# Designing a minibinder against a cytidyltransferase-like domain

The target is a cytidyltransferase-like domain-containing protein.

Target sequence: MNAPQPPYETGVIHGRFQVLHNDHLRYLLAGKERCRRLVVGITNPDPFTTKKEETNPERSDPLANPLTYHERYTMVRTALIEAGVDDRDLDIVPFPINMPERYRFYVPMDAVFFISIYDDWGRRKHRYFTSLGLNTYVLWEVPPEKKGISATDIRRSIVDDRPWQHLVPACVPPLLERWKLRERLKNR

Starting binder: GLEADAEQLISWAREQMRVSGDPRLSRSLAEAQRMRVVARRGGLSPAEERAAADILNAIFLVVEQFRD

Predicted structure:
Amino acid sequence: MNAPQPPYETGVIHGRFQVLHNDHLRYLLAGKERCRRLVVGITNPDPFTTKKEETNPERSDPLANPLTYHERYTMVRTALIEAGVDDRDLDIVPFPINMPERYRFYVPMDAVFFISIYDDWGRRKHRYFTSLGLNTYVLWEVPPEKKGISATDIRRSIVDDRPWQHLVPACVPPLLERWKLRERLKNR
Amino acid sequence: GLEADAEQLISWAREQMRVSGDPRLSRSLAEAQRMRVVARRGGLSPAEERAAADILNAIFLVVEQFRD
């Protein structure tokens, strides 16, 4: 028995995933339903280098960007595999979103780029990607008052010992404990 | 237009600065404020308008790295 073919061969979703939460996972899985191969672009992959012309790049804010690219790769991959995504249909790549001239180094430029829209920010991002000639598909358009889980609030809850584990995929808490995320967040 | 875009980027950069002290945000705010001045003067050629739009998009993409 064959499942119906998805409408797209390759889809791209980008995100920061500092940290991965349940709304991120739902969005990733919704994108996977519409494509055979899902490419997940992890933004801000190298906090020390953002543009060629900068000779002394500034560090990212450690509170906002505590996990490395590889840790986010591991977290996202683990969650998607646990959710049933076939590893052969999944790519996870760096995605320096502020350097559009480099997109072609990391993602297939003929893929569909999935976009979520909660507000004018999302509408501007959609227009920008379209202006680059990218194929886009609006996967979600949701009013801003319905915006759900916040990664910033999760990081704050970790520091403040407020409940947060129910907001993330099951694999995430043991990974964050292994990586000592709470200590990283508090050592600022 | 360009002025409205710059105004929106000023507002968005300030919003992110409430939750992050990263100096890229304060530089983005300053750059958006300069672009608002340029837009208010007017008189841009089509090439200058495209360059201004590119600058505003670059600012947008920097601020994007701080949004959830």
């Amino acid at each position: 028995m064959n499942a119906p073919q998805p409408p797209y061969e390759t889809g791209v979703i980008h995100g920061r995933f500092q940290v991965l939460h349940n709304d991120h996972l739902r969005y990733l899985l919704a994108g996977k339903e519409r494509c055979r191969r899902l490419v997940v672009g992890i933004t801000n992959p190298d906090p020390f280098t953002t543009k060629k012309e900068e000779t002394n790049p500034e560090r990212s804010d450690p509170l906002a960007n505590p996990l490395t690219y590889h840790e986010r790769y591991t977290m996202v991959r683990t969650a998607l595999i646990e959710a049933g995504v076939d590893d052969r249909d999944l790519d996870i790549v760096p995605f320096p979103i502020n350097m559009p001239e480099r997109y072609r180094f990391y993602v297939p430029m003929d893929a569909v780029f999935f976009i979520s829209i909660y507000d004018d920010w999302g509408r501007r991002k959609h227009r920008y990607f379209t202006s680059l000639g990218l194929n886009t598909y609006v996967l979600w358009e949701v009013p801003p008052e319905k915006k759900g889980i916040s990664a910033t609030d999760i990081r704050r809850s970790i520091v403040d010992d407020r409940p947060w584990q129910h907001l993330v995929p099951a694999c995430v808490p043991p990974l964050l404990e292994r990586w000592k995320l709470r200590e990283r967040l508090k050592n600022r | 237009g360009l002025e409205a875009d710059a105004e929106q980027l000023i507002s968005w950069a300030r919003e992110q600065m409430r939750v992050s002290g990263d100096p890229r945000l304060s530089r983005s705010l300053a750059e958006a404020q300069r672009m608002r001045v340029v837009a208010r003067r007017g008189g841009l050629s089509p090439a200058e308008e495209r360059a201004a739009a590119d600058i505003l998009n670059a600012i947008f993409l920097v601020v994007e790295q701080f949004r959830d």

All structures and binding outcomes here are computed predictions, not measurements.

## 1. R67K

R67K is worth a look because it hardly moves predicted binding relative to the parent, the best design so far, here the starting binder. Lysine loses arginine's salt bridge to target D119 but keeps the packing on target W121 and the backbone hydrogen bond to target R16. That bridge appears dispensable. The parent stays.

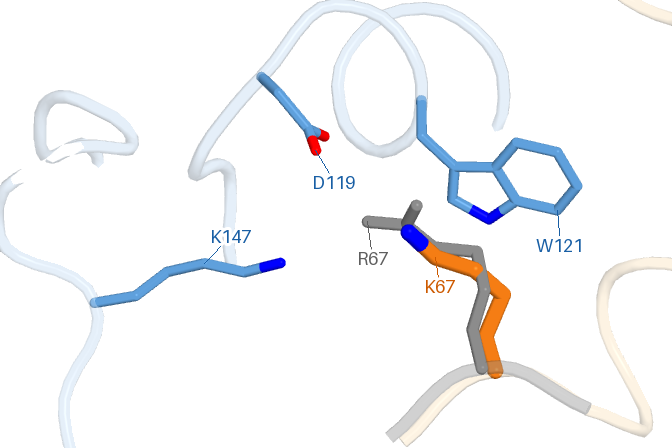
R67K near target D119, W121 and K147, with the old side chain gray, the new one orange and target residues blue. These views use one predicted model apiece and draw its polar contacts as dashes; the text follows the consensus of the predictions, so the two can differ.

## 2. V19A+A58W+E64I

When you put V19A+A58W+E64I into the binder, predicted affinity falls sharply. Binder positions 19 and 58 make only glancing contact. In helix 3, however, isoleucine cannot reproduce binder E64's hydrogen bond to target W121 or salt bridge to target K125, though it packs against both. This polar loss is a plausible cause, but the trial does not isolate it. The set is discarded.

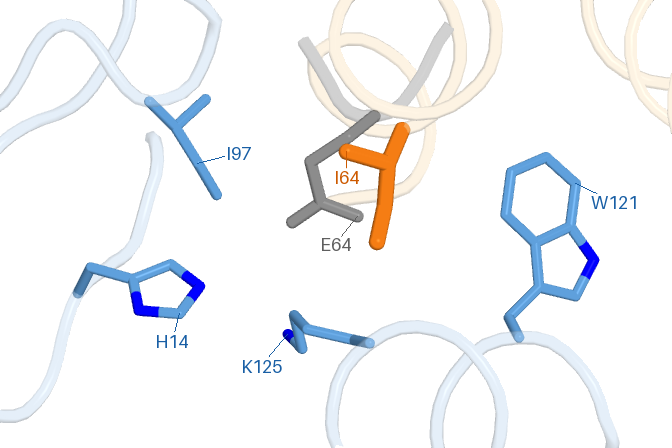
E64I with target H14, I97, W121 and K125.

## 3. R27K

The predicted interface for R27K is likely on a par with the parent's. Neither side chain contacts the target steadily from this helix 2 position, and the positive charge is preserved. Elsewhere, binder V19 gains packing on target T152 while binder P23 loses it on target E58. The parent keeps arginine.

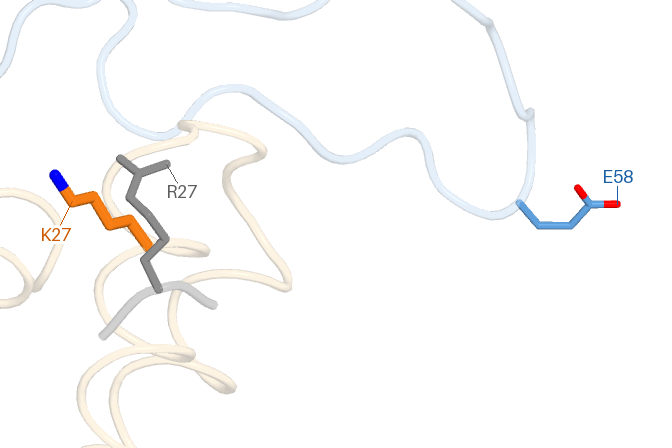
R27K with target E58.

## 4. L9E+D22L+L61I

Introduced into the binder, L9E+D22L+L61I gives a severely compromised predicted affinity. In the parent, binder L9 and D22 only graze the target, whereas L61 in helix 3 rests against target I97, N98, P100 and Y128. Isoleucine branches nearer the backbone and may fit this patch poorly, but the variant has no reliable modelled placement, so the cause remains open. None is kept.

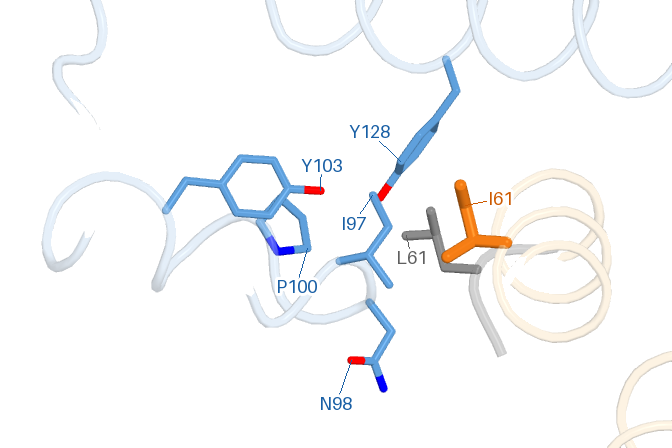
L61I with target I97, N98, P100, Y103 and Y128.

## 5. E64D

E64D leaves the design a stronger predicted binder. Aspartate, one methylene shorter, gives up glutamate's packing on target I97, W121 and K125, yet retains the hydrogen bond to W121 and salt bridge to K125. Binder Q16 and V19 gain packing on target W121 and T152, respectively, and binder Q65 gains a backbone hydrogen bond to target R16. The shorter acid may let neighbouring surfaces settle together. This variant becomes the parent.

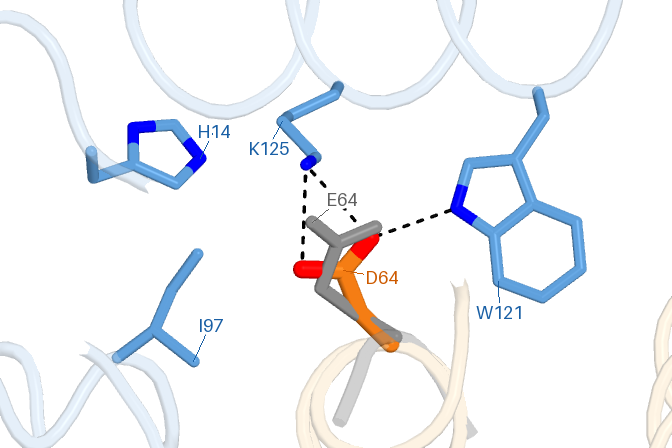
E64D with target H14, I97, W121 and K125.

## 6. R27M

Judged against the parent, the R27M variant's predicted hold is far looser. In this parent, binder R27 forms a salt bridge with target E58; uncharged methionine finds no steady partner. Binder P23 also loses packing on E58, and binder G21 its backbone hydrogen bond to target D61. Since lysine is tolerated in the earlier parent, positive charge probably helps position this region. Arginine stays.

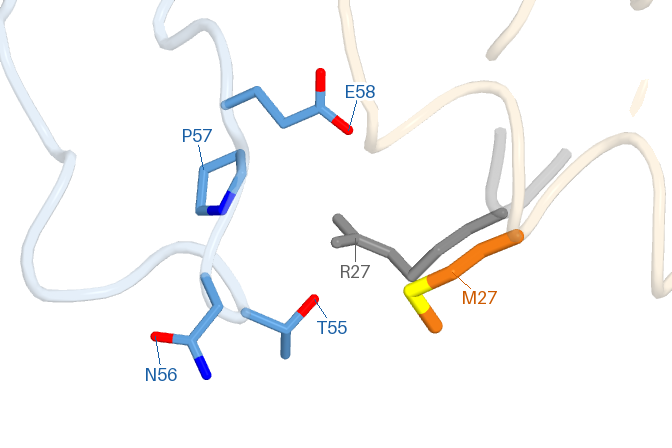
R27M with target T55, N56, P57 and E58.

## 7. R24F+L61D+F66Q

R24F+L61D+F66Q deserves a look because it greatly impairs predicted binding. In the parent, binder R24 touches the target lightly, F66 makes a backbone hydrogen bond to target R16, and L61 packs against target N98, P100 and Y128. Burying an acid against proline and tyrosine is probably costly, but three substitutions and no dependable bound structure leave that uncertain. The set is dropped.

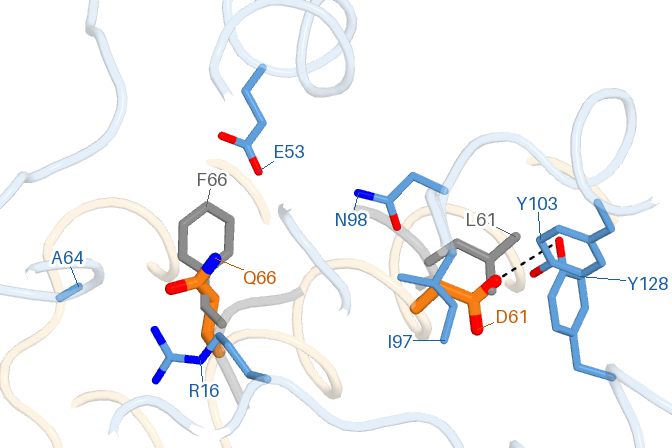
L61D+F66Q with target R16, E53, A64, I97, N98, Y103 and Y128.

## 8. L9Q+N57I+D68W

When you put L9Q+N57I+D68W into the binder, expected affinity drops steeply. The parent's terminal D68 forms salt bridges with target R16 and R155 and hydrogen bonds with target S150, A151 and T152. Tryptophan instead lies against target H21, D23 and H24. Binder I57 loses asparagine's hydrogen bond to target R124, and binder D5 its salt bridge there, while position 9 remains peripheral. Several polar losses could contribute, and the parent stands.

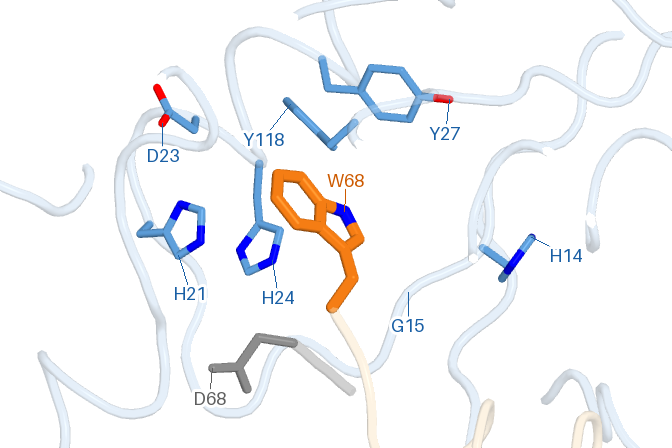
D68W with target H14, G15, H21, D23, H24, Y27 and Y118.

## 9. D68N

The predicted interface for D68N is likely worse than the parent's. Asparagine resembles aspartate in size but lacks its charge. It loses the salt bridges and hydrogen bonds, merely brushing target R16, F17, H24 and A151. This suggests that a negative side chain seats the binder's terminus by the target arginines. Aspartate stays.

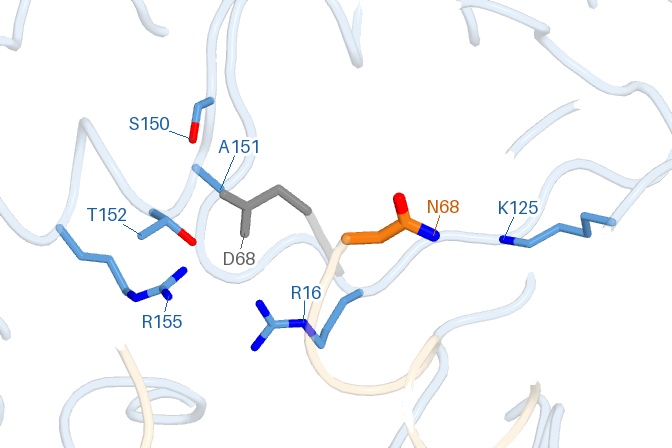
D68N with target R16, K125, S150, A151, T152 and R155.

## 10. F60W+L61Q+F66L

Introduced together, F60W+L61Q+F66L gives a much weaker computed affinity. The parent's F60 packs against target W121, R124 and K125, with binder L61 and F66 also contacting from helix 3. A larger ring at 60 or a polar group at 61 could disrupt this face, but the variant cannot be placed with confidence, so its contacts offer no test. All three are discarded.

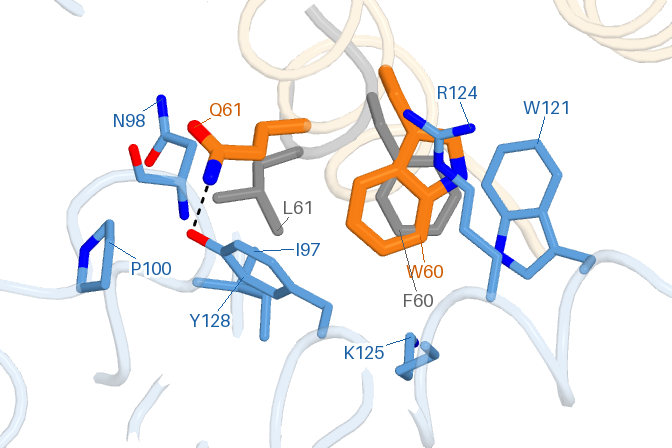
F60W+L61Q with target I97, N98, P100, W121, R124, K125 and Y128.

## 11. D68L

D68L leaves the design a far weaker predicted binder. Of aspartate's contacts, leucine retains only packing on target T152. Its hydrocarbon side chain offers neither charge nor hydrogen bonding, which may explain why it fares worse than asparagine at this polar site. The parent is unchanged.

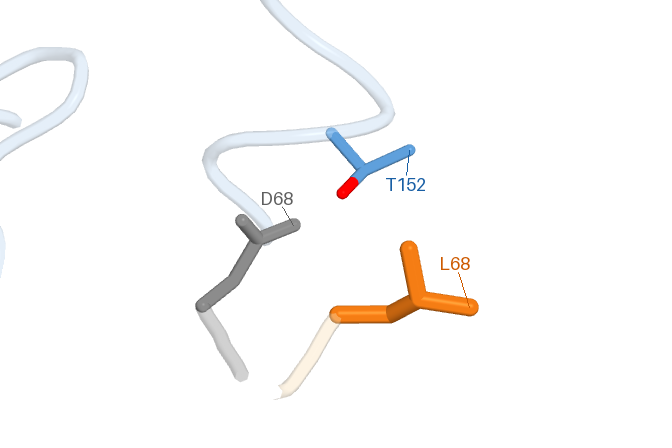
D68L with target T152, the old binder overlaid on the new pose.

## 12. S20D+N57D+V63L

Judged against the parent, the S20D+N57D+V63L variant's modelled hold is firmer. In the loop after helix 1, where serine makes only faint contact, binder D20 packs on target A64 and hydrogen bonds to target N65, despite the nearby negative charge of target D61.

In helix 3, binder D57 turns a hydrogen bond with target R124 into a salt bridge and still touches target Y128. Binder L63, like valine, packs on target W121, and binder D64 gains packing on target W121 and K125. Charge pairing and fuller packing may both help, though no substitution can be credited alone. All three enter the new parent.

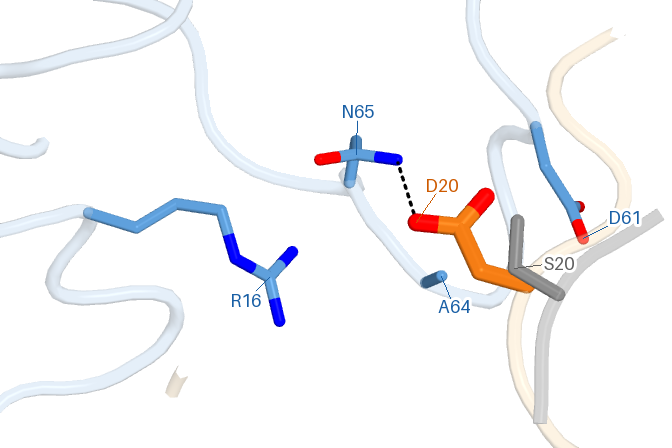
S20D with target R16, D61, A64 and N65.

## 13. V62T

V62T merits attention because it impairs predicted binding. Threonine swaps a methyl for a hydroxyl in helix 3, and both residues only skim target N98, so direct contacts do not explain the result. Binder D5 loses its salt bridge to target R124 and other helix 1 contacts rearrange, hinting at an indirect effect on helix packing. Valine stays.

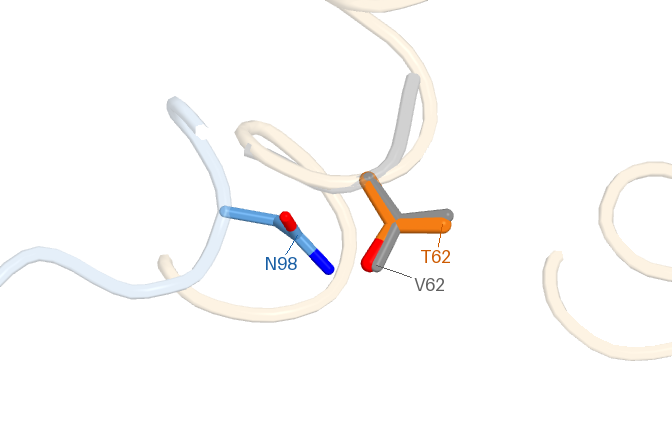
V62T with target N98.

## 14. R18E

When you put R18E into the binder, predicted affinity holds. This helix 1 arginine barely reaches target R156, and glutamate has no steady contact, so the position seems too peripheral for charge reversal to matter. The parent is retained.

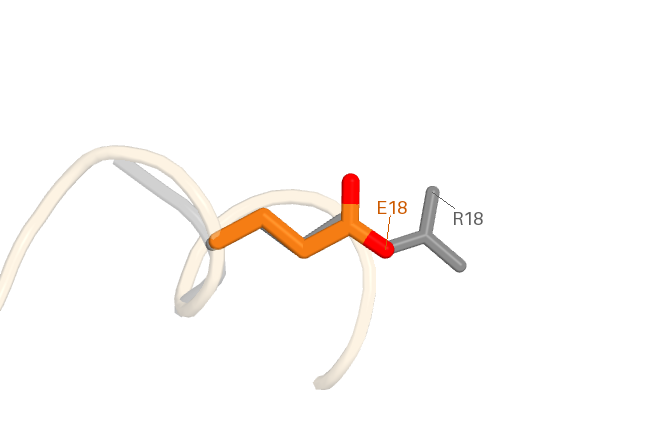
R18E, with no target residue close enough to draw.

## 15. W12F

The predicted interface for W12F is likely about equal to the parent's. In helix 1, tryptophan packs against target D120, W121 and R124; phenylalanine keeps only W121. The binder shifts, and its Q8 gains packing on target W121 and a hydrogen bond to target R124. These may offset the losses, which include binder D5's salt bridge. Tryptophan stays.

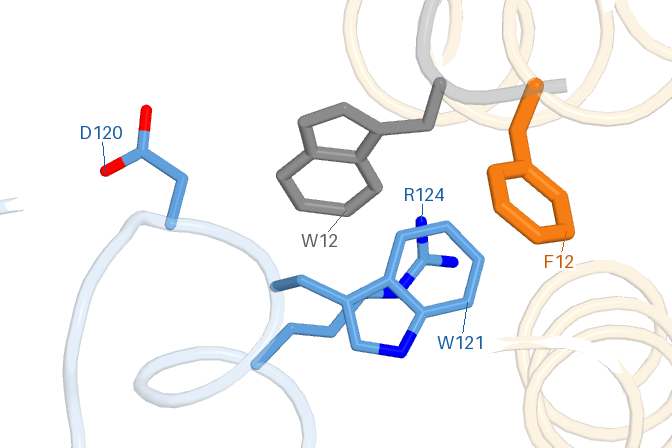
W12F with target D120, W121 and R124.

## 16. L63A

Introduced into the binder, L63A gives a reduced predicted affinity. Alanine still touches target W121 but offers its ring less nonpolar surface than leucine or valine, a plausible reason for the decline. Helix 1 contacts also change, with binder W12 losing its packing on target D120 and R124. Leucine stays.

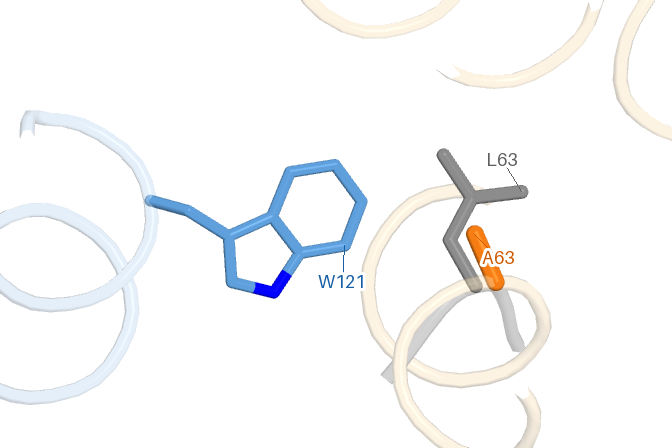
L63A with target W121.

## What the target wants from a binder

The best predicted design comes from trial 12 and carries S20D+N57D+V63L+E64D relative to the start. Its interface is modelled with confidence.

Final binder: GLEADAEQLISWAREQMRVDGDPRLSRSLAEAQRMRVVARRGGLSPAEERAAADILDAIFLVLDQFRD

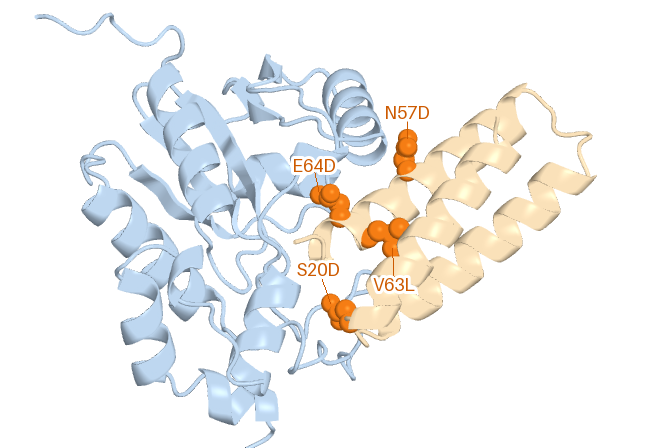
The final complex, with the target pale blue, the binder pale orange and side chains that differ from the start as orange spheres.

The predictions favor acids facing the target's basic residues. The clearest cases are binder D64, which suits target W121 and K125 better than glutamate does, and binder D68, which pairs with target R16 and R155. Binder D57 against target R124, and D20 near target N65, are supported only as part of a group. Opposite target E58, the favored charge at binder position 27 is positive.

They also favor a nonpolar face on helix 3, with binder F60 and L63 against target W121 and binder L61 against target I97, P100 and Y128. Every variant altering 60 or 61 fares much worse, although always alongside other substitutions. Binder position 12 tolerates a smaller aromatic ring, 18 a reversed charge and 67 lysine.

The predictions argue against neutral replacements at binder positions 27 and 68, alanine at 63, and threonine at 62, even though that position scarcely meets the target.